A minibinder against an aldehyde-activating protein

The target is an aldehyde-activating protein from Alphaproteobacteria, or possibly one domain of it. The site spans strands and loops, where a hydrophobic patch lies beside a pair of arginines.

Target sequence: MPKLSGQCLCGNIAFSTDTEILRAANCHCADCRGATGAAFATLLTVDEDALTITGTPKAYGHKADSGADMEKLFCPDCGSQMFARNSNRPGTLSIRAGVIEQTDEVKPAFNLFGDSKIASTPLDPDLPLFDRMPG

Starting binder, a helical protein of 80 residues: SLVMEILAGGYDDDQKAEKMEEALSGFKALLKKLDAIKASGKQTDDTAALRKETKANIAAHEMYLTDVRLGIRKAKKAAQ

Predicted starting complex, target first:
């Protein structure tokens, strides 16, 4: 059993990895909300070289407010948003928790961009909430 | 904030990692003491606020330490 695996809604894109999770966080920023149509994103970041992907995701490139080049990777057949790439963290890929089969491995450690959070979205009170990035 | 002082302090990535590791060690030891105070039923408003702040500092330093370590790893790989 791989540590993390999953597929898009239609199954045409799948992934697996045994690598360590480098970061797990909830992001409430407007870009994450707009890209997915969800109230927030939960993202698990891994070394991209250790991630096996089958099928061909399509990428939507855009500029973040930080100036970073971002890519949102999705299934062109069913629309599932699956991955994100950030030019500030080259060689890494973030996996959206919604496509991860091992739900017990989804353990976000903090919340980012609380300034952009939908007011009614519930929060885990034990997790730090940062208005934007920490600091 | 301490994490931002480390990032802005003119240190190379190895030095940044070392300073963040030192800060994390201190915050984690403090959190352990604050967790024990809470578990014993002796938490006050002041120790609860410090516990929340300590957890935020740990998260911030771990997040940026991950970025610093990725930079070190990439530099070593490029030199091979």
């Amino acid at each position: 059993m791989p540590k993390l695996s999953g597929q898009c809604l239609c199954g045409n894109i799948a992934f697996s990895t045994d690598t360590e999770i480098l970061r797990a966080a909830n992001c409430h920023c407007a870009d994450c909300r707009g890209a997915t149509g969800a109230a927030f994103a939960t993202l698990l970041t891994v070394d991209e070289d250790a991630l096996t992907i089958t099928g061909t995701p399509k990428a939507y490139g855009h500029k973040a407010d930080s100036g970073a080049d971002m890519e949102k990777l999705f299934c062109p057949d069913c629309g599932s948003q699956m991955f994100a790439r950030n030019s500030n963290r080259p060689g890494t890929l973030s996996i959206r928790a919604g496509v991860i089969e091992q739900t017990d491995e989804v353990k976000p450690a903090f919340n980012l961009f609380g300034d952009s959070k939908i007011a009614s979205t519930p929060l885990d009170p034990d997790l730090p909430l940062f208005d934007r990035m920490p600091g | 904030s301490l994490v931002m002082e480390i990032l802005a302090g003119g240190y190379d990535d190895d030095q940044k990692a070392e300073k963040m590791e030192e800060a994390l060690s201190g915050f984690k030891a403090l959190l352990k003491k604050l967790d024990a105070i809470k578990a014993s039923g002796k938490q006050t408003d002041d120790t609860a606020a410090l516990r929340k702040e300590t957890k935020a500092n740990i998260a911030a330093h771990e997040m940026y330490l991950t970025d610093v370590r990725l930079g070190i790893r990439k530099a070593k790989k490029a030199a091979q």

All structures here are predicted, and every outcome is computed from them rather than measured.

The binder starts with its third helix across the site. Its Met63 rests against target Arg23, Phe110, Met133 and Pro134, while its Asp67 forms salt bridges with target Arg23 and Arg89. Throughout, changed residues belong to the binder and their contact partners to the target.

The first mutant changes Leu24 to Ile, Ala59 to Val and Thr66 to Ser. Leu24, in the second helix, has no lasting target contact; in the third, Ala59 touches Phe110 and Phe130, and Thr66 touches Leu22. This mutant is predicted to perform better than the starting design. Val59 also reaches Pro128, plausibly filling the hydrophobic patch more fully, and Ser66 adds a hydrogen bond to Arg23. Binder Leu70 moves from target Thr92 to Asp47, and binder Lys74 gains salt bridges with Asp47 and Asp49. No one change can take the credit, and all three carry forward.

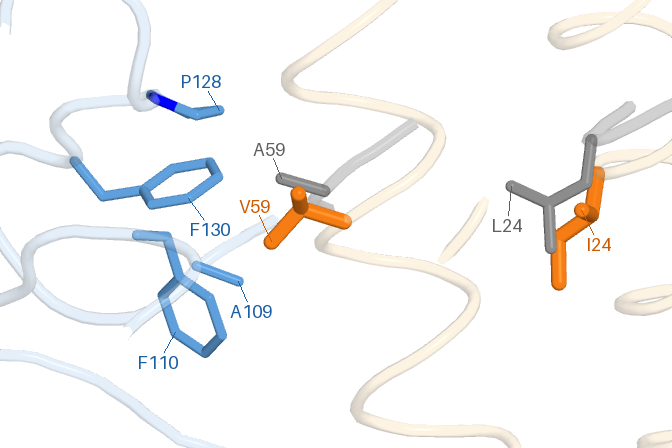
Ala59 to Val and Leu24 to Ile, with old side chains gray, new ones orange, and target Phe110, Pro128 and Phe130 blue. Throughout, dashed lines are the polar contacts of just the one model drawn; the text counts only contacts that most of the models share.

Next come Val59 to Ile, Met63 to Asp and Asp67 to Gln, replacing two residues on the hydrophobic patch and the partner of both arginines. The modelled complex is far less stable. The binder sits differently, with Asp63 pairing with Arg23, Ile59 beside the arginines and Gln67 on Phe130. A salt bridge probably cannot repay putting charge where methionine met nonpolar surface.

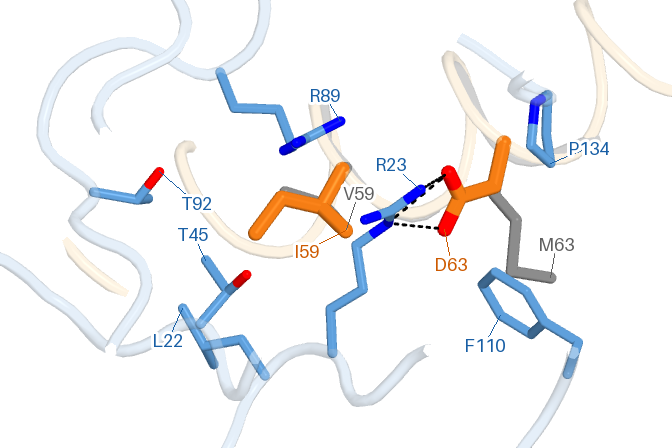
Met63 to Asp and Val59 to Ile, overlaid in the mutant's pose, with target Leu22, Arg23 and Arg89.

Another mutant pairs Asp12 to Ser, in a loop off the interface, with Asp67 to Gln at the arginines. The prediction places it below the best design so far. Again the binder repositions and Gln67 lands on Phe130, suggesting that the salt bridges help locate the helix in this version of the binder.

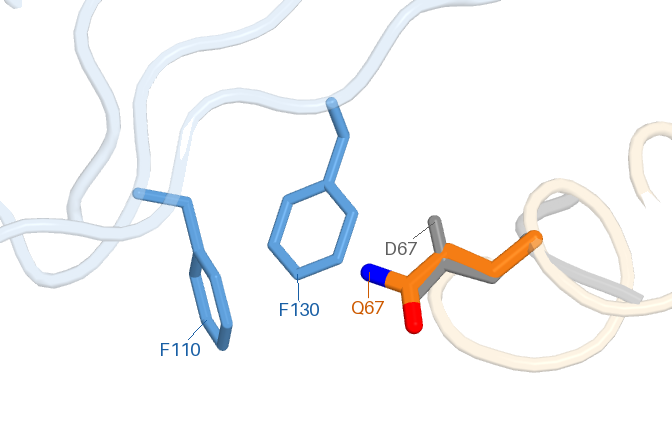
Asp67 to Gln, overlaid in the mutant's pose, with target Phe110 and Phe130.

Earlier along the third helix, binder Lys55 hydrogen bonds to the backbone of Asp126, and binder Ala60 grazes Pro134. Changing Lys55 to Arg and Ala60 to Ser loosens the predicted grip. Arg55 keeps the hydrogen bond and Ser60 still only brushes the target, so the contacts do not explain the loss.

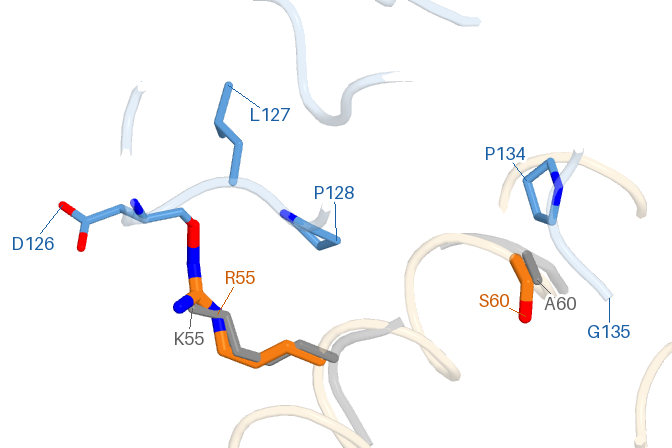
Lys55 to Arg and Ala60 to Ser, with target Asp126, Pro134 and Gly135.

Met63 to Arg and Asp67 to Met alter the central hydrophobic contact and the acid facing the arginines. The model reports greatly impaired binding and finds no reliable placement. Removing a negative charge while adding a positive one near target Arg23 and Arg89 probably creates repulsion.

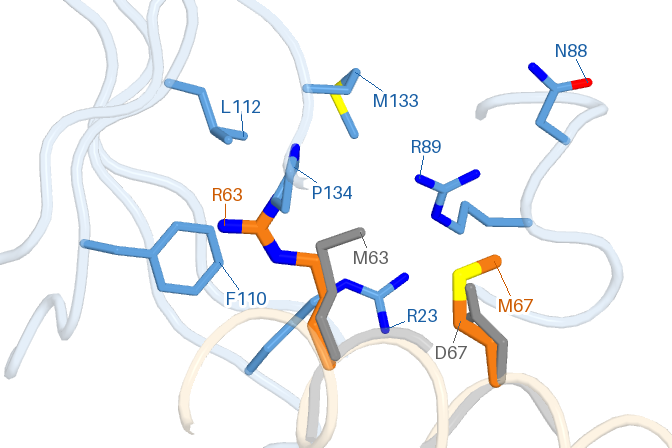
Met63 to Arg and Asp67 to Met, overlaid in the earlier pose, with target Arg23, Arg89 and Phe110.

Ala29 to Lys, in the second helix, comes with Ala56 to Lys and Asn57 to Glu in the third. Only Ala56 has a steady partner, Phe130. The mutant is predicted to perform on par with the best design so far, and is not kept. Lys56 still lies against Phe130, perhaps through the hydrocarbon part of its side chain. Binder Ser66 loses its hydrogen bond to Arg23 without evident net cost.

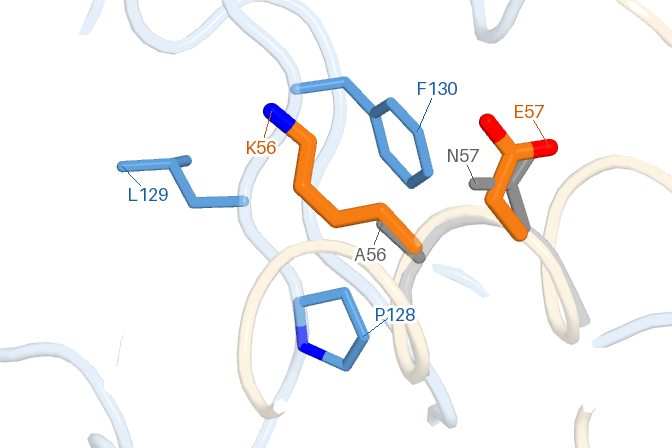
Ala56 to Lys and Asn57 to Glu, with target Pro128, Leu129 and Phe130.

Ala56 to Val and Val59 to Trp enlarge two residues touching Phe130, the latter also touching Phe110 and Pro128. The complex is expected to be much less stable. No dependable arrangement emerges, and the likeliest explanation is too much bulk between helix and patch.

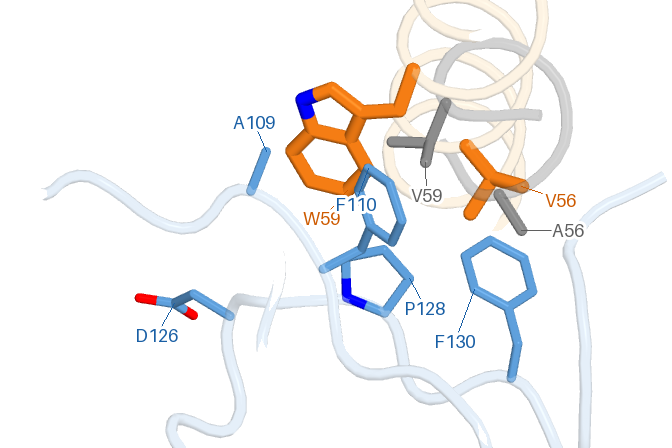
Val59 to Trp and Ala56 to Val, with target Phe110, Pro128 and Phe130.

Ala56 to Leu, beside Phe130, is then combined with Met63 to Ala on the patch and Asp67 to Gly at the arginines. The calculation puts this far below the best design so far, with its position uncertain. Trimming the central side chains presumably sacrifices both packing and salt bridges, and glycine may also weaken the helix.

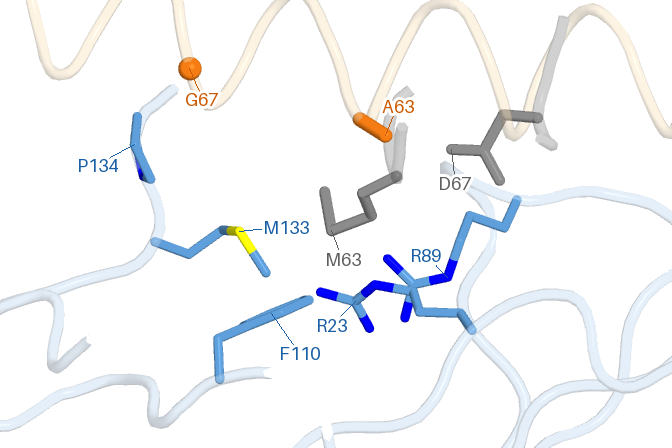
Met63 to Ala and Asp67 to Gly, with target Arg23, Arg89, Phe110 and Met133.

Lys55 to Tyr, Leu70 to Met and Arg73 to Leu involve, respectively, the hydrogen bond to Asp126, a contact with Asp47 and a salt bridge with Glu20. Together they greatly weaken the predicted grip. There is no trustworthy pose to inspect, though losing polar contacts at both ends of the interface could contribute.

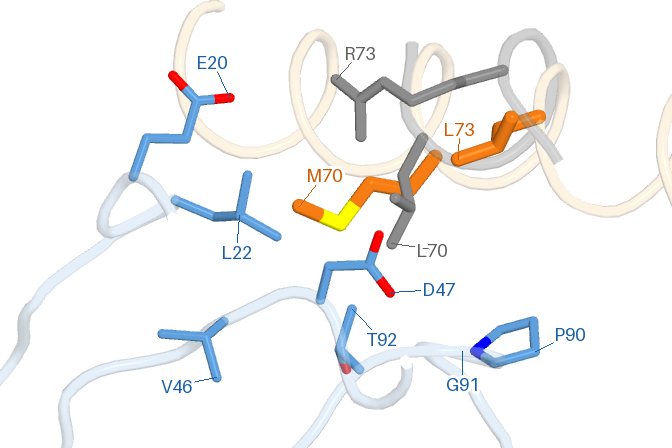
Leu70 to Met and Arg73 to Leu, overlaid in the earlier pose, with target Glu20 and Asp47.

Met63 to Phe and Asp67 to Gln return to the central packing residue and the salt bridges with the arginines. Here the model predicts improved binding. Phe63 keeps methionine's partners and adds Arg89. Gln67 hydrogen bonds to Arg23 and the backbone of Pro90 while resting against Arg89. Binder Ala60 settles onto Pro134, and binder Arg73 loses its bridge to Glu20. An aromatic ring suits both nonpolar surface and the flat face of arginine, so it may hold the helix where glutamine can form these bonds. That would fit the poorer results for Gln67 beside Met63 or Asp63, although Phe63 is never tested alone. Both changes carry forward.

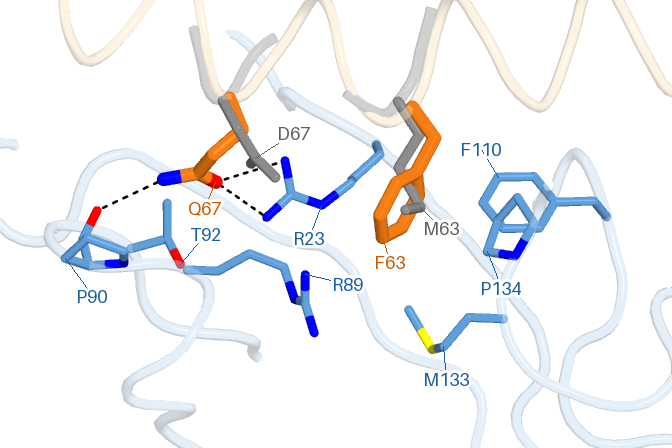
Met63 to Phe and Asp67 to Gln, with target Arg23, Arg89, Pro90 and Phe110.

On this background come Tyr64 to Val, Ser66 to Met and Gln67 to Asp. Tyr64 lies against Pro134 and hydrogen bonds to its backbone, while the other two bond to Arg23. The computed complex becomes far less stable. Val64 loses touch with the target, Met66 contacts Leu22 and Arg23 without the hydrogen bond, and Asp67 bridges only to Arg89. Binder Met4 also leaves Gly135. The lost hydrogen bonds and packing probably outweigh the restored charge pair.

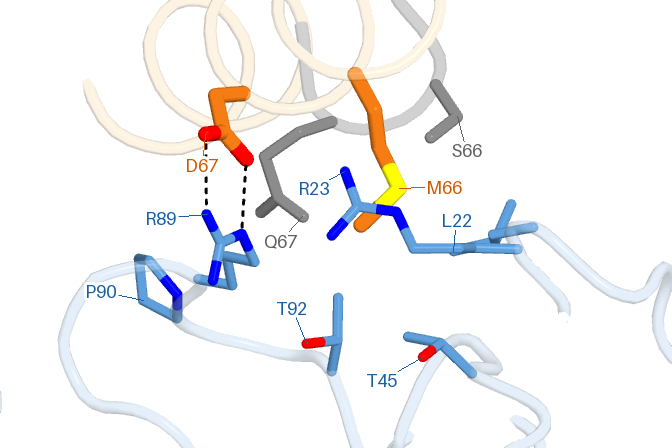
Ser66 to Met and Gln67 to Asp, with target Leu22, Arg23 and Arg89.

Lys55 to Asn, Val59 to Leu and Ser66 to Leu change the residues facing Asp126, the hydrophobic patch and Arg23. This mutant ranks far below the best design so far in the prediction. Asn55 merely skims Pro128, Leu59 misses Phe130, and neither Leu66 nor binder Gln67 hydrogen bonds to Arg23. Asparagine seems too short for its post, and the leucines may disturb the seating of the helix.

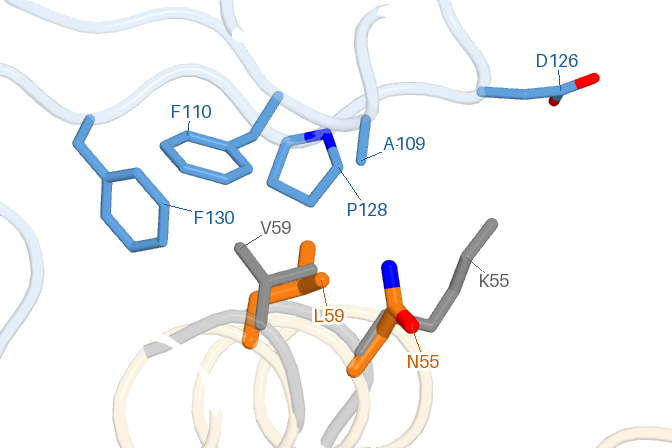
Val59 to Leu and Lys55 to Asn, with target Phe110, Asp126, Pro128 and Phe130.

Binder Ala60 now sits against Phe130 and Pro134, while binder Arg73 only grazes Leu22. Introducing Ala60 to Ile and Arg73 to Val sharply loosens the modelled grip, leaving no clear docking position. Isoleucine may be too large for the space, though the effects cannot be separated.

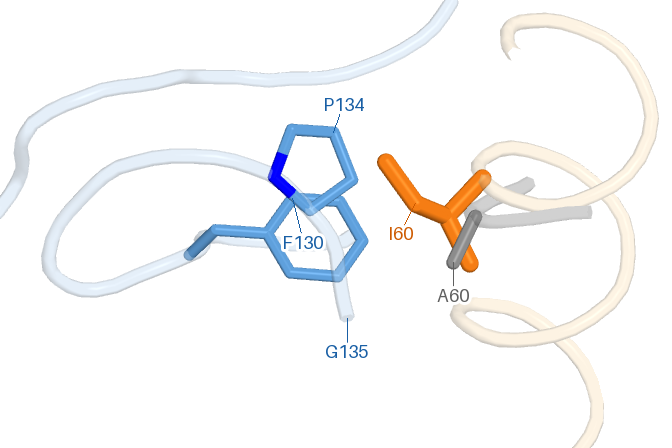
Ala60 to Ile, overlaid in the earlier pose, with target Phe130, Pro134 and Gly135.

Phe63 to Asp, Tyr64 to Ile and Ser66 to Tyr replace the central ring and the hydrogen bond partners of Pro134 and Arg23. Predicted binding is severely impaired. The binder adopts another orientation, with Asp63 paired to Arg23, Ile64 out of contact and Tyr66 skimming Phe113 and Phe130. Once more, charge at binder position 63 appears a poor substitute for broad packing.

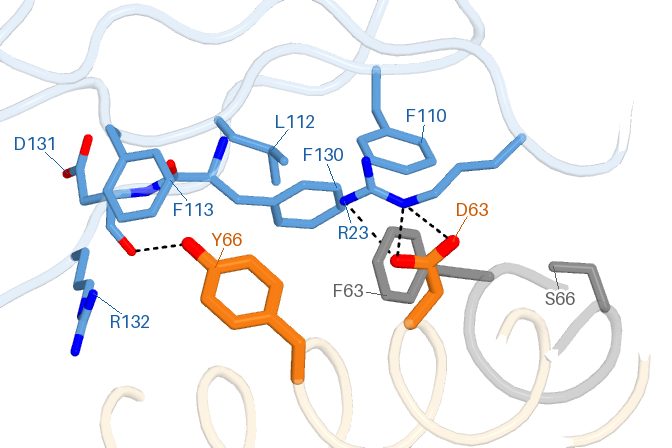
Phe63 to Asp and Ser66 to Tyr, with target Arg23, Phe110, Phe113 and Phe130.

Lys55 to Ile and Arg73 to Pro act on the bond to Asp126 and the glancing contact with Leu22. The mutant is predicted to perform far worse than the best design so far, and cannot be placed reliably. The isoleucine side chain cannot donate a hydrogen bond, and proline probably distorts the helix.

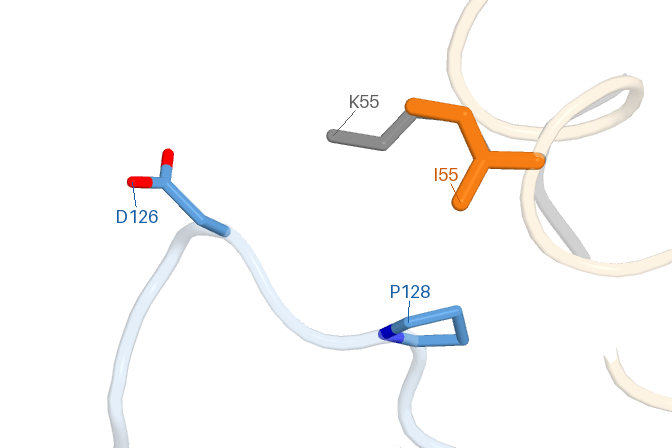
Lys55 to Ile, overlaid in the earlier pose, with target Asp126 and Pro128.

Ser1 to Asp and Met4 to Gln lie at the binder's amino terminus, where Ser1 brushes Gly135 and Met4, in the first helix, rests on it. The expected result is a far less stable complex. Neither new residue holds a contact, and the binder shifts, its Ala60 and Tyr64 losing their packing against Pro134 and its Ser66 the bond to Arg23. This peripheral contact may help position the main helix.

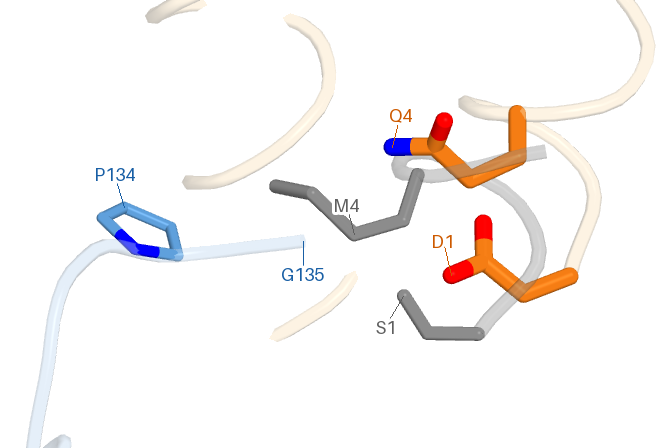
Met4 to Gln and Ser1 to Asp, with target Pro134 and Gly135.

Tyr64 to Val and Leu70 to Gln change residues resting on Pro134 and Asp47. The computation places the pair far below the best design so far. The binder docks differently, with Val64 disengaged and Gln70 bonding to the backbone of Asp131. Valine presumably lacks the reach and the hydroxyl with which tyrosine holds Pro134.

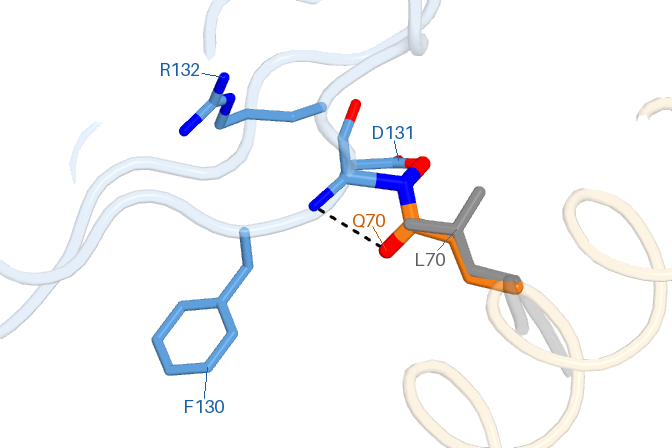
Leu70 to Gln, overlaid in the mutant's pose, with target Phe130, Asp131 and Arg132.

The best design overall carries Leu24 to Ile, Ala59 to Val, Met63 to Phe, Thr66 to Ser and Asp67 to Gln. It is predicted to bind far better than the start, through a confidently modelled interface.

Final sequence: SLVMEILAGGYDDDQKAEKMEEAISGFKALLKKLDAIKASGKQTDDTAALRKETKANIVAHEFYLSQVRLGIRKAKKAAQ

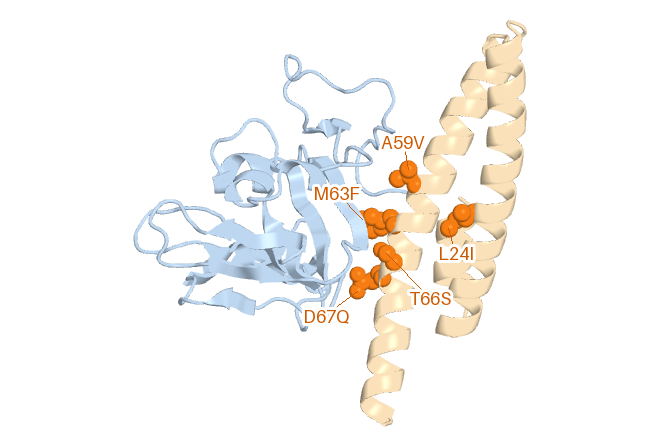
The final complex, with the target pale blue, the binder pale orange and side chains that differ from the start as orange spheres.

Since the changes always come in groups, preferences at single positions remain inferences. The predictions favor a helix centered on binder Phe63, whose ring spans the target's hydrophobic patch and both arginines. Beside it they favor compact nonpolar side chains, Val59 and Ala60, and a tyrosine at 64 to hold target Pro134. Facing target Arg23 they favor a small polar residue at 66 and a hydrogen bond acceptor at 67: glutamine when paired with Phe63, aspartate with Met63. At the edges, the favored binder keeps Met4 on Gly135, Lys55 at the backbone of Asp126, Leu70 on Asp47, and Lys74 against Asp47 and Asp49, while its position 56 tolerates alanine or lysine. The predictions disfavor combinations that put charge or a tiny side chain at binder position 63, add bulk at 59, 60 or 66, place valine or isoleucine at 64, or introduce glycine or proline into the binding helix.